# A minibinder for a sigma-70 region 4 domain protein

The target is an RNA polymerase sigma-70 region 4 domain-containing protein from Actinomycetes: MDEDEFERVHHDPDPIRRAKRSTALIETYMGRVAELSRLRKEAIEQAHDDGGMSYTEIAAALGITKGRITQIRSQSTPSS

The starting design is an 88-residue minibinder: SKEAEAKLKEIRKLLRQNKRLGRRMRRLQRQVLGPEGAGETDEENEEADAGLDADQRMLKKFFRRMRKLNRQASKDLKRSMRKVKAAQ

Co-folded model of the target and the binder:
């Protein structure tokens, strides 16, 4: 994530506003991580089911391990 | 005073919310990265991280950054509470 966005929070002189802005920023990025993880799981399943790729081929295309594919496939929908 | 007590109540509420957010963040990290990627230390550990692929390492760094921000927010709130109490 953009380091400048995290640094801008520190510029607010009011510590309560800094804390509220920090919480809002963390919640925003947690939501984005959860959504991207869901989309990646769906894409992996579609590449295999519709695209005819083995999970080994998918892992190679994504630059990750086959074990990581297995883990992603086993995820429940993340909640943030 | 009534104003000081209202401010303290607000700060305590924000502290509780912040602690809950920290727990949610740890849960999300475990869900996304699995047990191997769920480390909560602020420091990189070359041996523990060697078992992670590049994707997992990037996300683990990102979670570390968010935890630091969450911790700093808690510190700011605690300092604010002490200042309000001292002004009474």
């Amino acid at each position: 994530m953009d380091e400048d966005e995290f640094e801008r929070v520190h510029h607010d002189p009011d510590p309560i506003r800094r804390a509220k802005r920090s919480t809002a920023l963390i919640e925003t990025y947690m939501g984005r991580v959860a959504e991207l993880s869901r989309l990646r799981k769906e894409a992996i399943e579609q590449a295999h089911d519709d695209g005819g790729m083995s999970y080994t081929e998918i892992a190679a295309a994504l630059g990750i391990t086959k074990g990581r594919i297995t883990q992603i496939r086993s995820q429940s929908t993340p909640s943030s | 005073s009534k104003e000081a007590e209202a401010k303290l109540k607000e700060i305590r509420k924000l502290l509780r919310q912040n602690k809950r957010l920290g727990r949610r963040m740890r849960r999300l990290q475990r869900q996304v990265l699995g047990p191997e990627g769920a480390g909560e230390t602020d420091e990189e550990n070359e041996e523990a991280d060697a078992g992670l692929d590049a994707d997992q390492r990037m996300l683990k760094k990102f979670f570390r950054r968010m935890r630091k921000l969450n911790r700093q927010a808690s510190k700011d709130l605690k300092r604010s509470m002490r200042k309000v109490k001292a002004a009474q």

The binder lays its first and third helices along a largely hydrophobic strip of the target that includes Ile16, Ala19, Ile26, Met30 and Val33. Charged target residues, among them Arg18, Lys20, Glu27 and Arg68, border the site. Every structure and binding outcome here is computed, not measured.

## The first helix and the loop beyond it

Trial 1 makes the change Ile11→Val, where the binder rests against target Ile16. The variant is predicted to stick as well as the starting design, which remains the current lead. Valine still reaches Ile16, so the missing carbon seems dispensable.

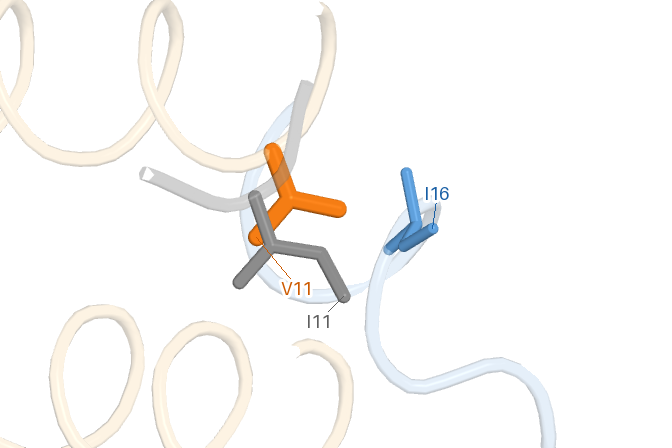
Ile11→Val beside target Ile16, with the old side chain gray, the new one orange and target residues blue. In every panel, a dashed line is a polar contact in that particular model; the description keeps to bonds found in a majority of the models.

Trial 2 tries Leu21→Phe, replacing a side chain nestled against target Thr23, Ile26 and Met30. The change is predicted to weaken binding. The ring meets Thr23 and Glu27 but misses Ile26 and Met30, and binder Arg24 loses its salt bridge to Glu27. Phenylalanine may fit this spot less comfortably.

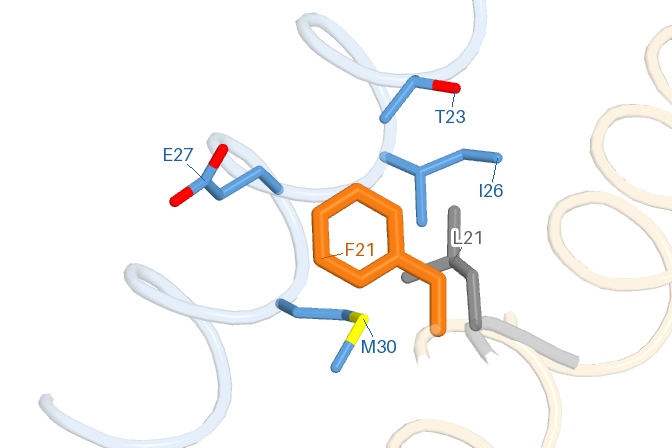
Leu21→Phe with target Thr23, Ile26, Glu27 and Met30.

Trial 3 combines Glu10→Ala, Gly34→Ile and Asp53→Gln. The glutamate pairs with target Lys20, the glycine grazes target Gln71, and the aspartate brushes target Ile64 and Arg68. In the model, this looks like a step backward. None of the new residues holds a steady contact, the binder shifts, and its backbone loses hydrogen bonds to target Gln71 and Gln75. The lost charge pair or a stiffer loop could be responsible.

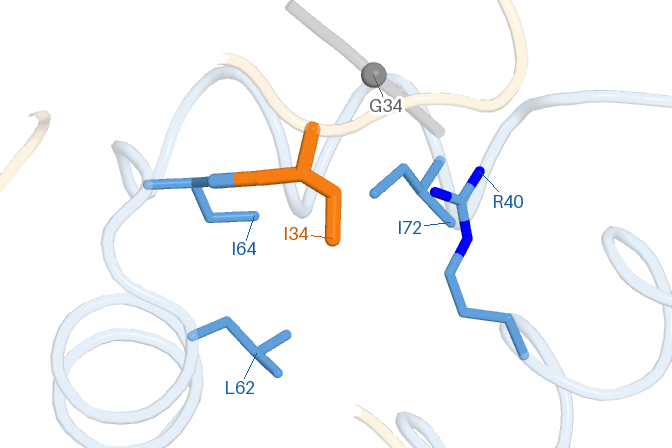
Gly34→Ile, with the old binder laid onto the new pose, and target Arg40, Leu62, Ile64 and Ile72.

## Along the third helix

Trial 4 brings Thr41→Asp, Asp76→Trp and Met81→Lys. Only Asp76 has steady contacts, lying against target Pro15 and forming a salt bridge with Arg18. Predicted binding surpasses that of the current lead, and all three changes carry forward. Tryptophan spreads over target Val9, His10, Pro15 and Arg18, while binder Arg79 no longer sits near the like-charged Arg18. Either effect might help, but the other two changes, though off the interface, cannot be discounted.

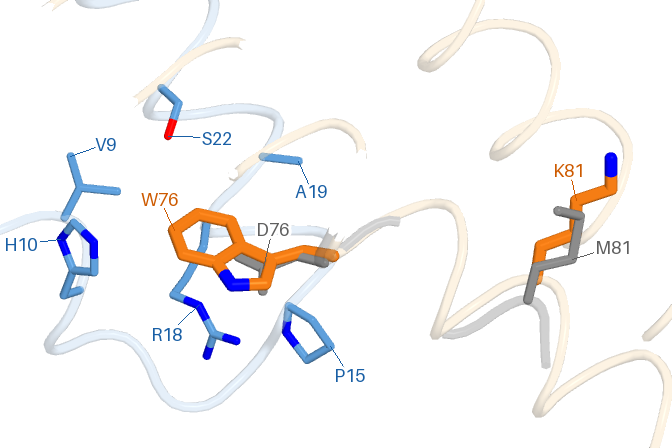
Asp76→Trp and Met81→Lys with target Val9, His10, Pro15, Arg18, Ala19 and Ser22.

Trial 5 tests Phe62→Arg, removing a ring that leans on target Phe6 and Tyr29. The variant is predicted to perform on par with the current lead, which stays. Arginine lies along Tyr29 and hydrogen-bonds to it, perhaps offsetting the lost Phe6 contact.

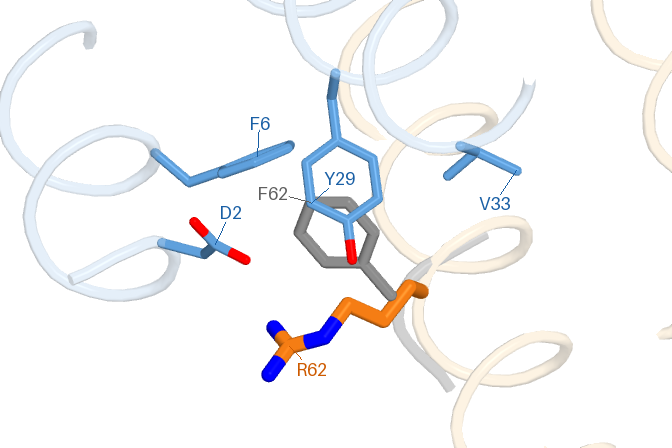
Phe62→Arg with target Asp2, Phe6, Tyr29 and Val33.

Trial 6 swaps the same ring for a much smaller group, Phe62→Ser. This leaves the modelled hold about as it was, and the change is not kept. Serine only skims target Met1, suggesting that the ring contributes little net benefit.

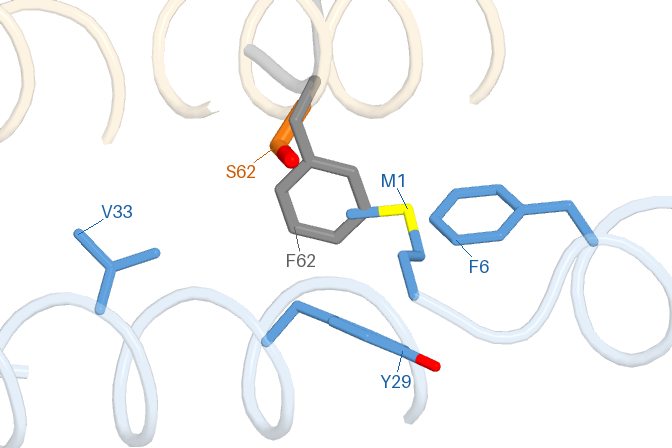
Phe62→Ser with target Met1, Phe6, Tyr29 and Val33.

Trial 7 joins Leu21→Ala, Asp53→Tyr and Trp76→Phe. The leucine sits on target Thr23, Ile26 and Met30, the aspartate now pairs with target Arg68, and the tryptophan covers the patch around target Pro15. The variant is predicted to stick far worse than the current lead. Alanine hardly reaches Met30, tyrosine trades the salt bridge for contact with target Gly63, and phenylalanine keeps only Arg18. Losses at separate sites probably add up.

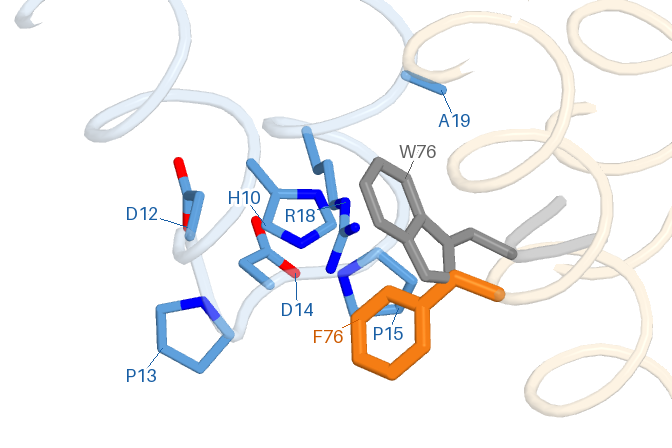
Trp76→Phe with target His10, Asp12, Pro13, Asp14, Pro15, Arg18 and Ala19.

Trial 8 makes Leu59→Trp, at a position touching target Val33. Predicted binding is essentially unchanged, so leucine stays. Tryptophan keeps Val33 and extends to target Ser37 and Arg40. There is apparently room here, but little reward for covering these polar neighbors.

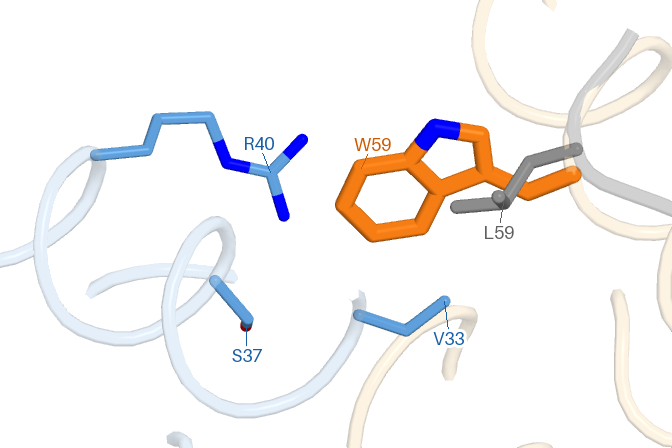
Leu59→Trp with target Val33, Ser37 and Arg40.

## Across both contact helices

Trial 9 combines Leu14→Arg, Gly34→Thr and Arg65→Met. The leucine lies against target Lys20, the glycine just reaches target Gln71, and the arginine pairs with target Asp4 while resting on Phe6. Computationally, this looks like a large step backward. No reliable binding arrangement emerges, so there are no new contacts to read. Placing a positive charge beside Lys20 and removing the partner of Asp4 are both plausible causes.

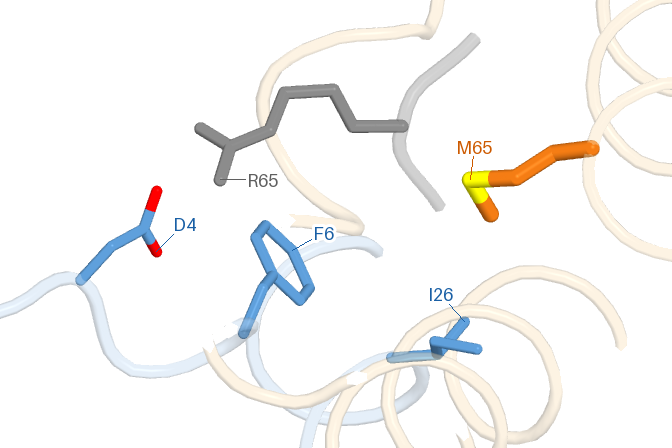
Arg65→Met, with the variant laid onto the earlier design's pose, and target Asp4, Phe6 and Ile26.

Trial 10 introduces Gln31→Tyr, Leu33→Trp and Leu77→Val. The glutamine's backbone hydrogen-bonds to target Gln71 and Gln75, Leu33 brushes target Arg68 and Gln71, and Leu77 sits on target Ala19. Predicted binding trails that of the current lead. Tyrosine reaches target Ser37, Gln75, Thr77 and Pro78, tryptophan only grazes Arg68, and valine meets target Ile16 instead of Ala19. Meanwhile, binder Val32 loses target Val33 and Gln75, so the added bulk may unseat the end of the first helix.

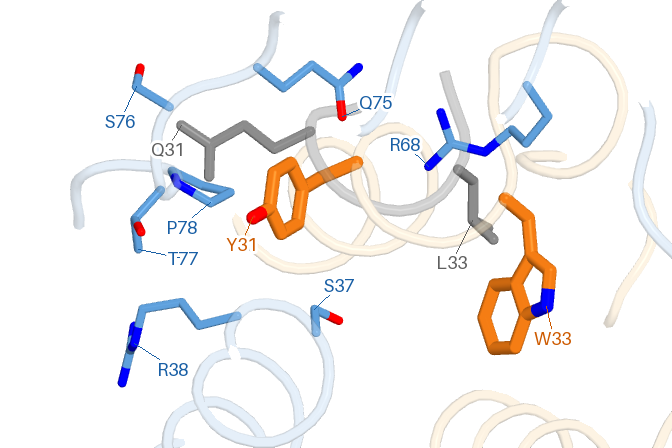
Gln31→Tyr and Leu33→Trp with target Ser37, Arg38, Arg68, Gln75, Ser76, Thr77 and Pro78.

Trial 11 repeats Leu21→Phe on the current lead, where leucine still meets target Thr23, Ile26 and Met30. The variant is predicted to perform worse. This time the ring keeps those neighbors and adds Glu27, although binder Phe62 loses target Phe6. The local contacts do not explain the drop, but the repeat suggests that leucine's shape suits this site better.

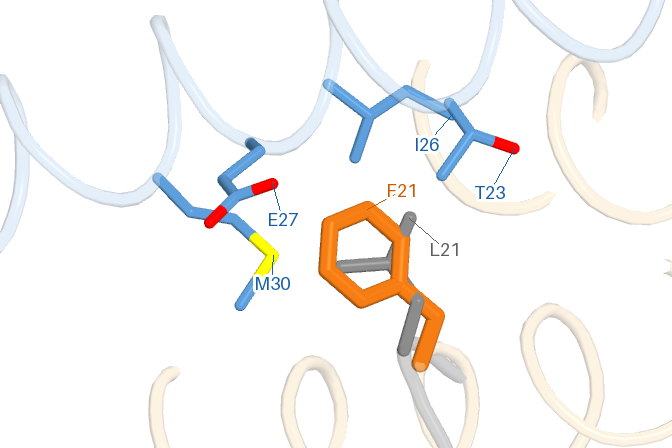
Leu21→Phe with target Thr23, Ile26, Glu27 and Met30.

Trial 12 makes Phe62→Leu, again replacing the ring against target Phe6 and Tyr29. The modelled hold tightens, and this becomes the current lead. Leucine keeps both partners, and the backbone of binder Leu33 regains a hydrogen bond to target Gln71. Perhaps leucine fits the aromatic pair more easily than phenylalanine, while retaining packing that arginine and serine give up.

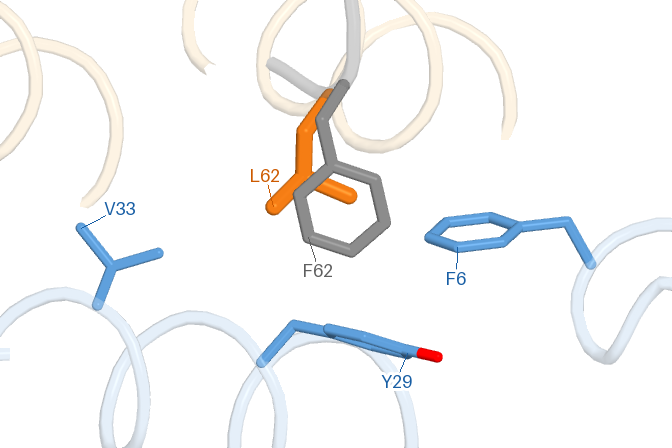
Phe62→Leu with target Phe6, Tyr29 and Val33.

Trial 13 combines Leu59→Gln, Phe63→Leu and Ala73→Leu. The first two residues press on target Val33, and the alanine on target Ala19. The variant is predicted to stick far worse than the current lead. Glutamine adds hydrogen bonds to target Ser37 and the Val33 backbone, but Leu63 loses steady contact. Leu73 reaches Ala19 and target Ser22, while binder Leu62 and Met66 leave target Phe6. The third helix probably sits less well, though no single change can be blamed.

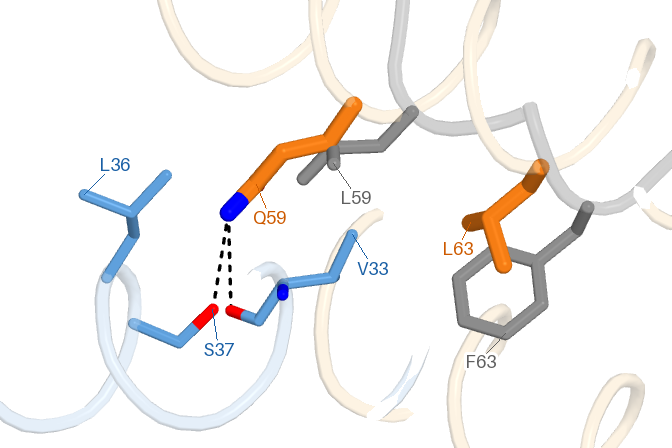
Leu59→Gln and Phe63→Leu with target Val33, Leu36 and Ser37.

## The patches around target Arg18 and Thr23

Trial 14 makes the reversal Trp76→Asp, removing the ring from target Val9, His10 and Arg18. Binding is predicted to stay about the same, and the current lead stands. Aspartate recovers target Pro15 and the Arg18 salt bridge. Charge pairing and aromatic packing seem comparable here, which cautions against crediting tryptophan alone for trial 4.

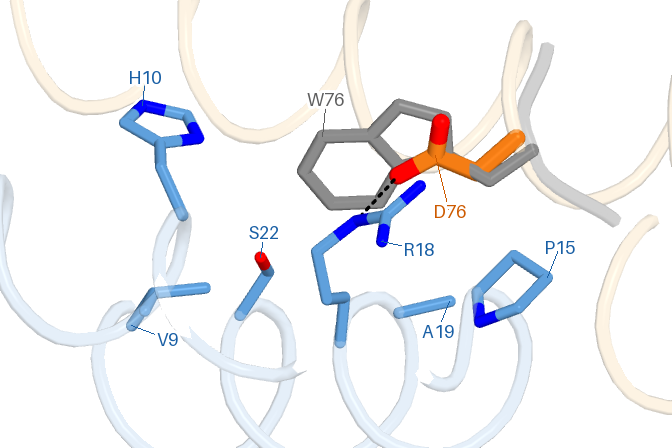
Trp76→Asp with target Val9, His10, Pro15, Arg18, Ala19 and Ser22.

Trial 15 brings Asn18→Asp, Met25→Ile and Asn45→Asp. Asn18 hydrogen-bonds to target Thr23, Met25 lies across target Ile26 and Met30, and Asn45 has no steady partner. The prediction looks like a major step backward, with no trustworthy placement of the binder. Shorter, branched isoleucine may be unable to follow methionine's path, but that is only a suspicion.

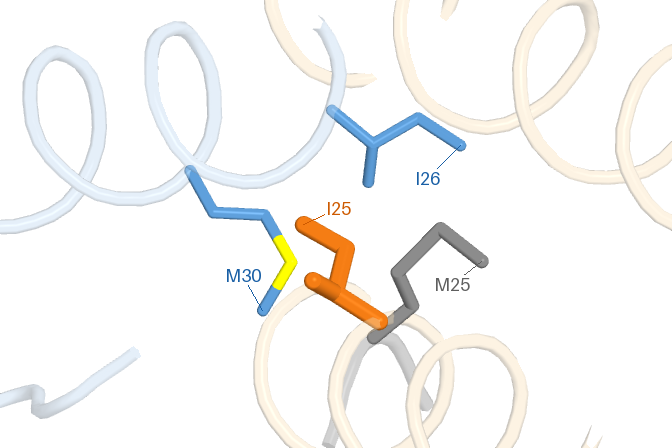
Met25→Ile, with the variant laid onto the earlier design's pose, and target Ile26 and Met30.

Trial 16 combines Asn18→Asp, Lys68→Arg and Trp76→Asp. The asparagine bonds to target Thr23, the lysine has no steady contact, and the tryptophan covers target Val9, His10 and Arg18. Predicted binding resembles that of the current lead, which stays. Asp18 keeps the hydrogen bond, the new arginine finds no partner, and Asp76 again pairs with Arg18. Since Asp18 is tolerated here, Met25→Ile or Asn45→Asp more likely accounts for trial 15.

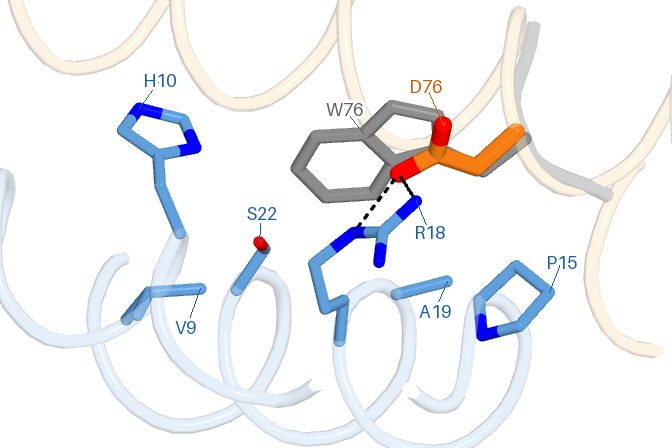
Trp76→Asp with target Val9, His10, Pro15, Arg18, Ala19 and Ser22.

## What this target wants from a binder

The best design comes from trial 12 and carries Thr41→Asp, Phe62→Leu, Asp76→Trp and Met81→Lys. It is predicted to bind better than the start, with a confidently modelled interface: SKEAEAKLKEIRKLLRQNKRLGRRMRRLQRQVLGPEGAGEDDEENEEADAGLDADQRMLKKLFRRMRKLNRQASKWLKRSKRKVKAAQ

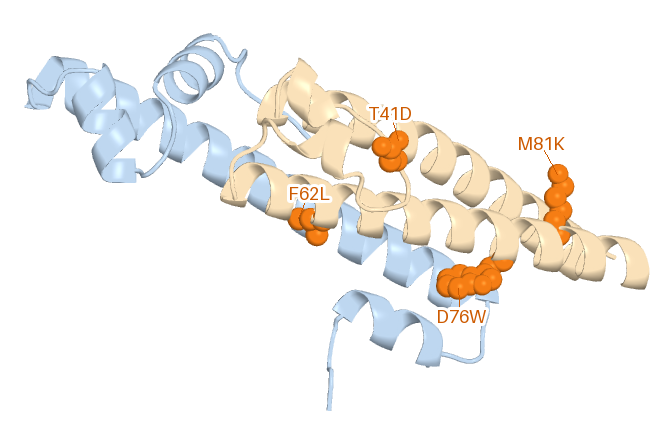
The whole final complex, with the target pale blue, the binder pale orange and side chains that differ from the start as orange spheres.

The predictions favor a hydrophobic center, with binder Leu21, Met25, Leu28 and Met66 covering target Ile26 and Met30, and binder Val32, Leu59 and Phe63 gathered around target Val33. The firmest preferences are leucine over phenylalanine at binder positions 21 and 62. Position 62 tolerates polar residues, 11 accepts valine, 59 accepts tryptophan, and 76 takes either tryptophan or aspartate.

At the rim, the favored designs keep complementary charges: binder Glu10, Arg24, Asp53 and Arg65 face target Lys20, Glu27, Arg68 and Asp4, respectively. They also keep a hydrogen-bonding side chain at binder position 18 and backbone hydrogen bonds from the end of the first helix.

On the weaker evidence of combined changes, the predictions argue against removing those charge pairs, putting a positive residue opposite target Lys20, shortening binder Leu21, Met25 or Phe63, or adding bulk at binder positions 31, 33, 34 and 73. Covering more of this target does not by itself improve predicted binding.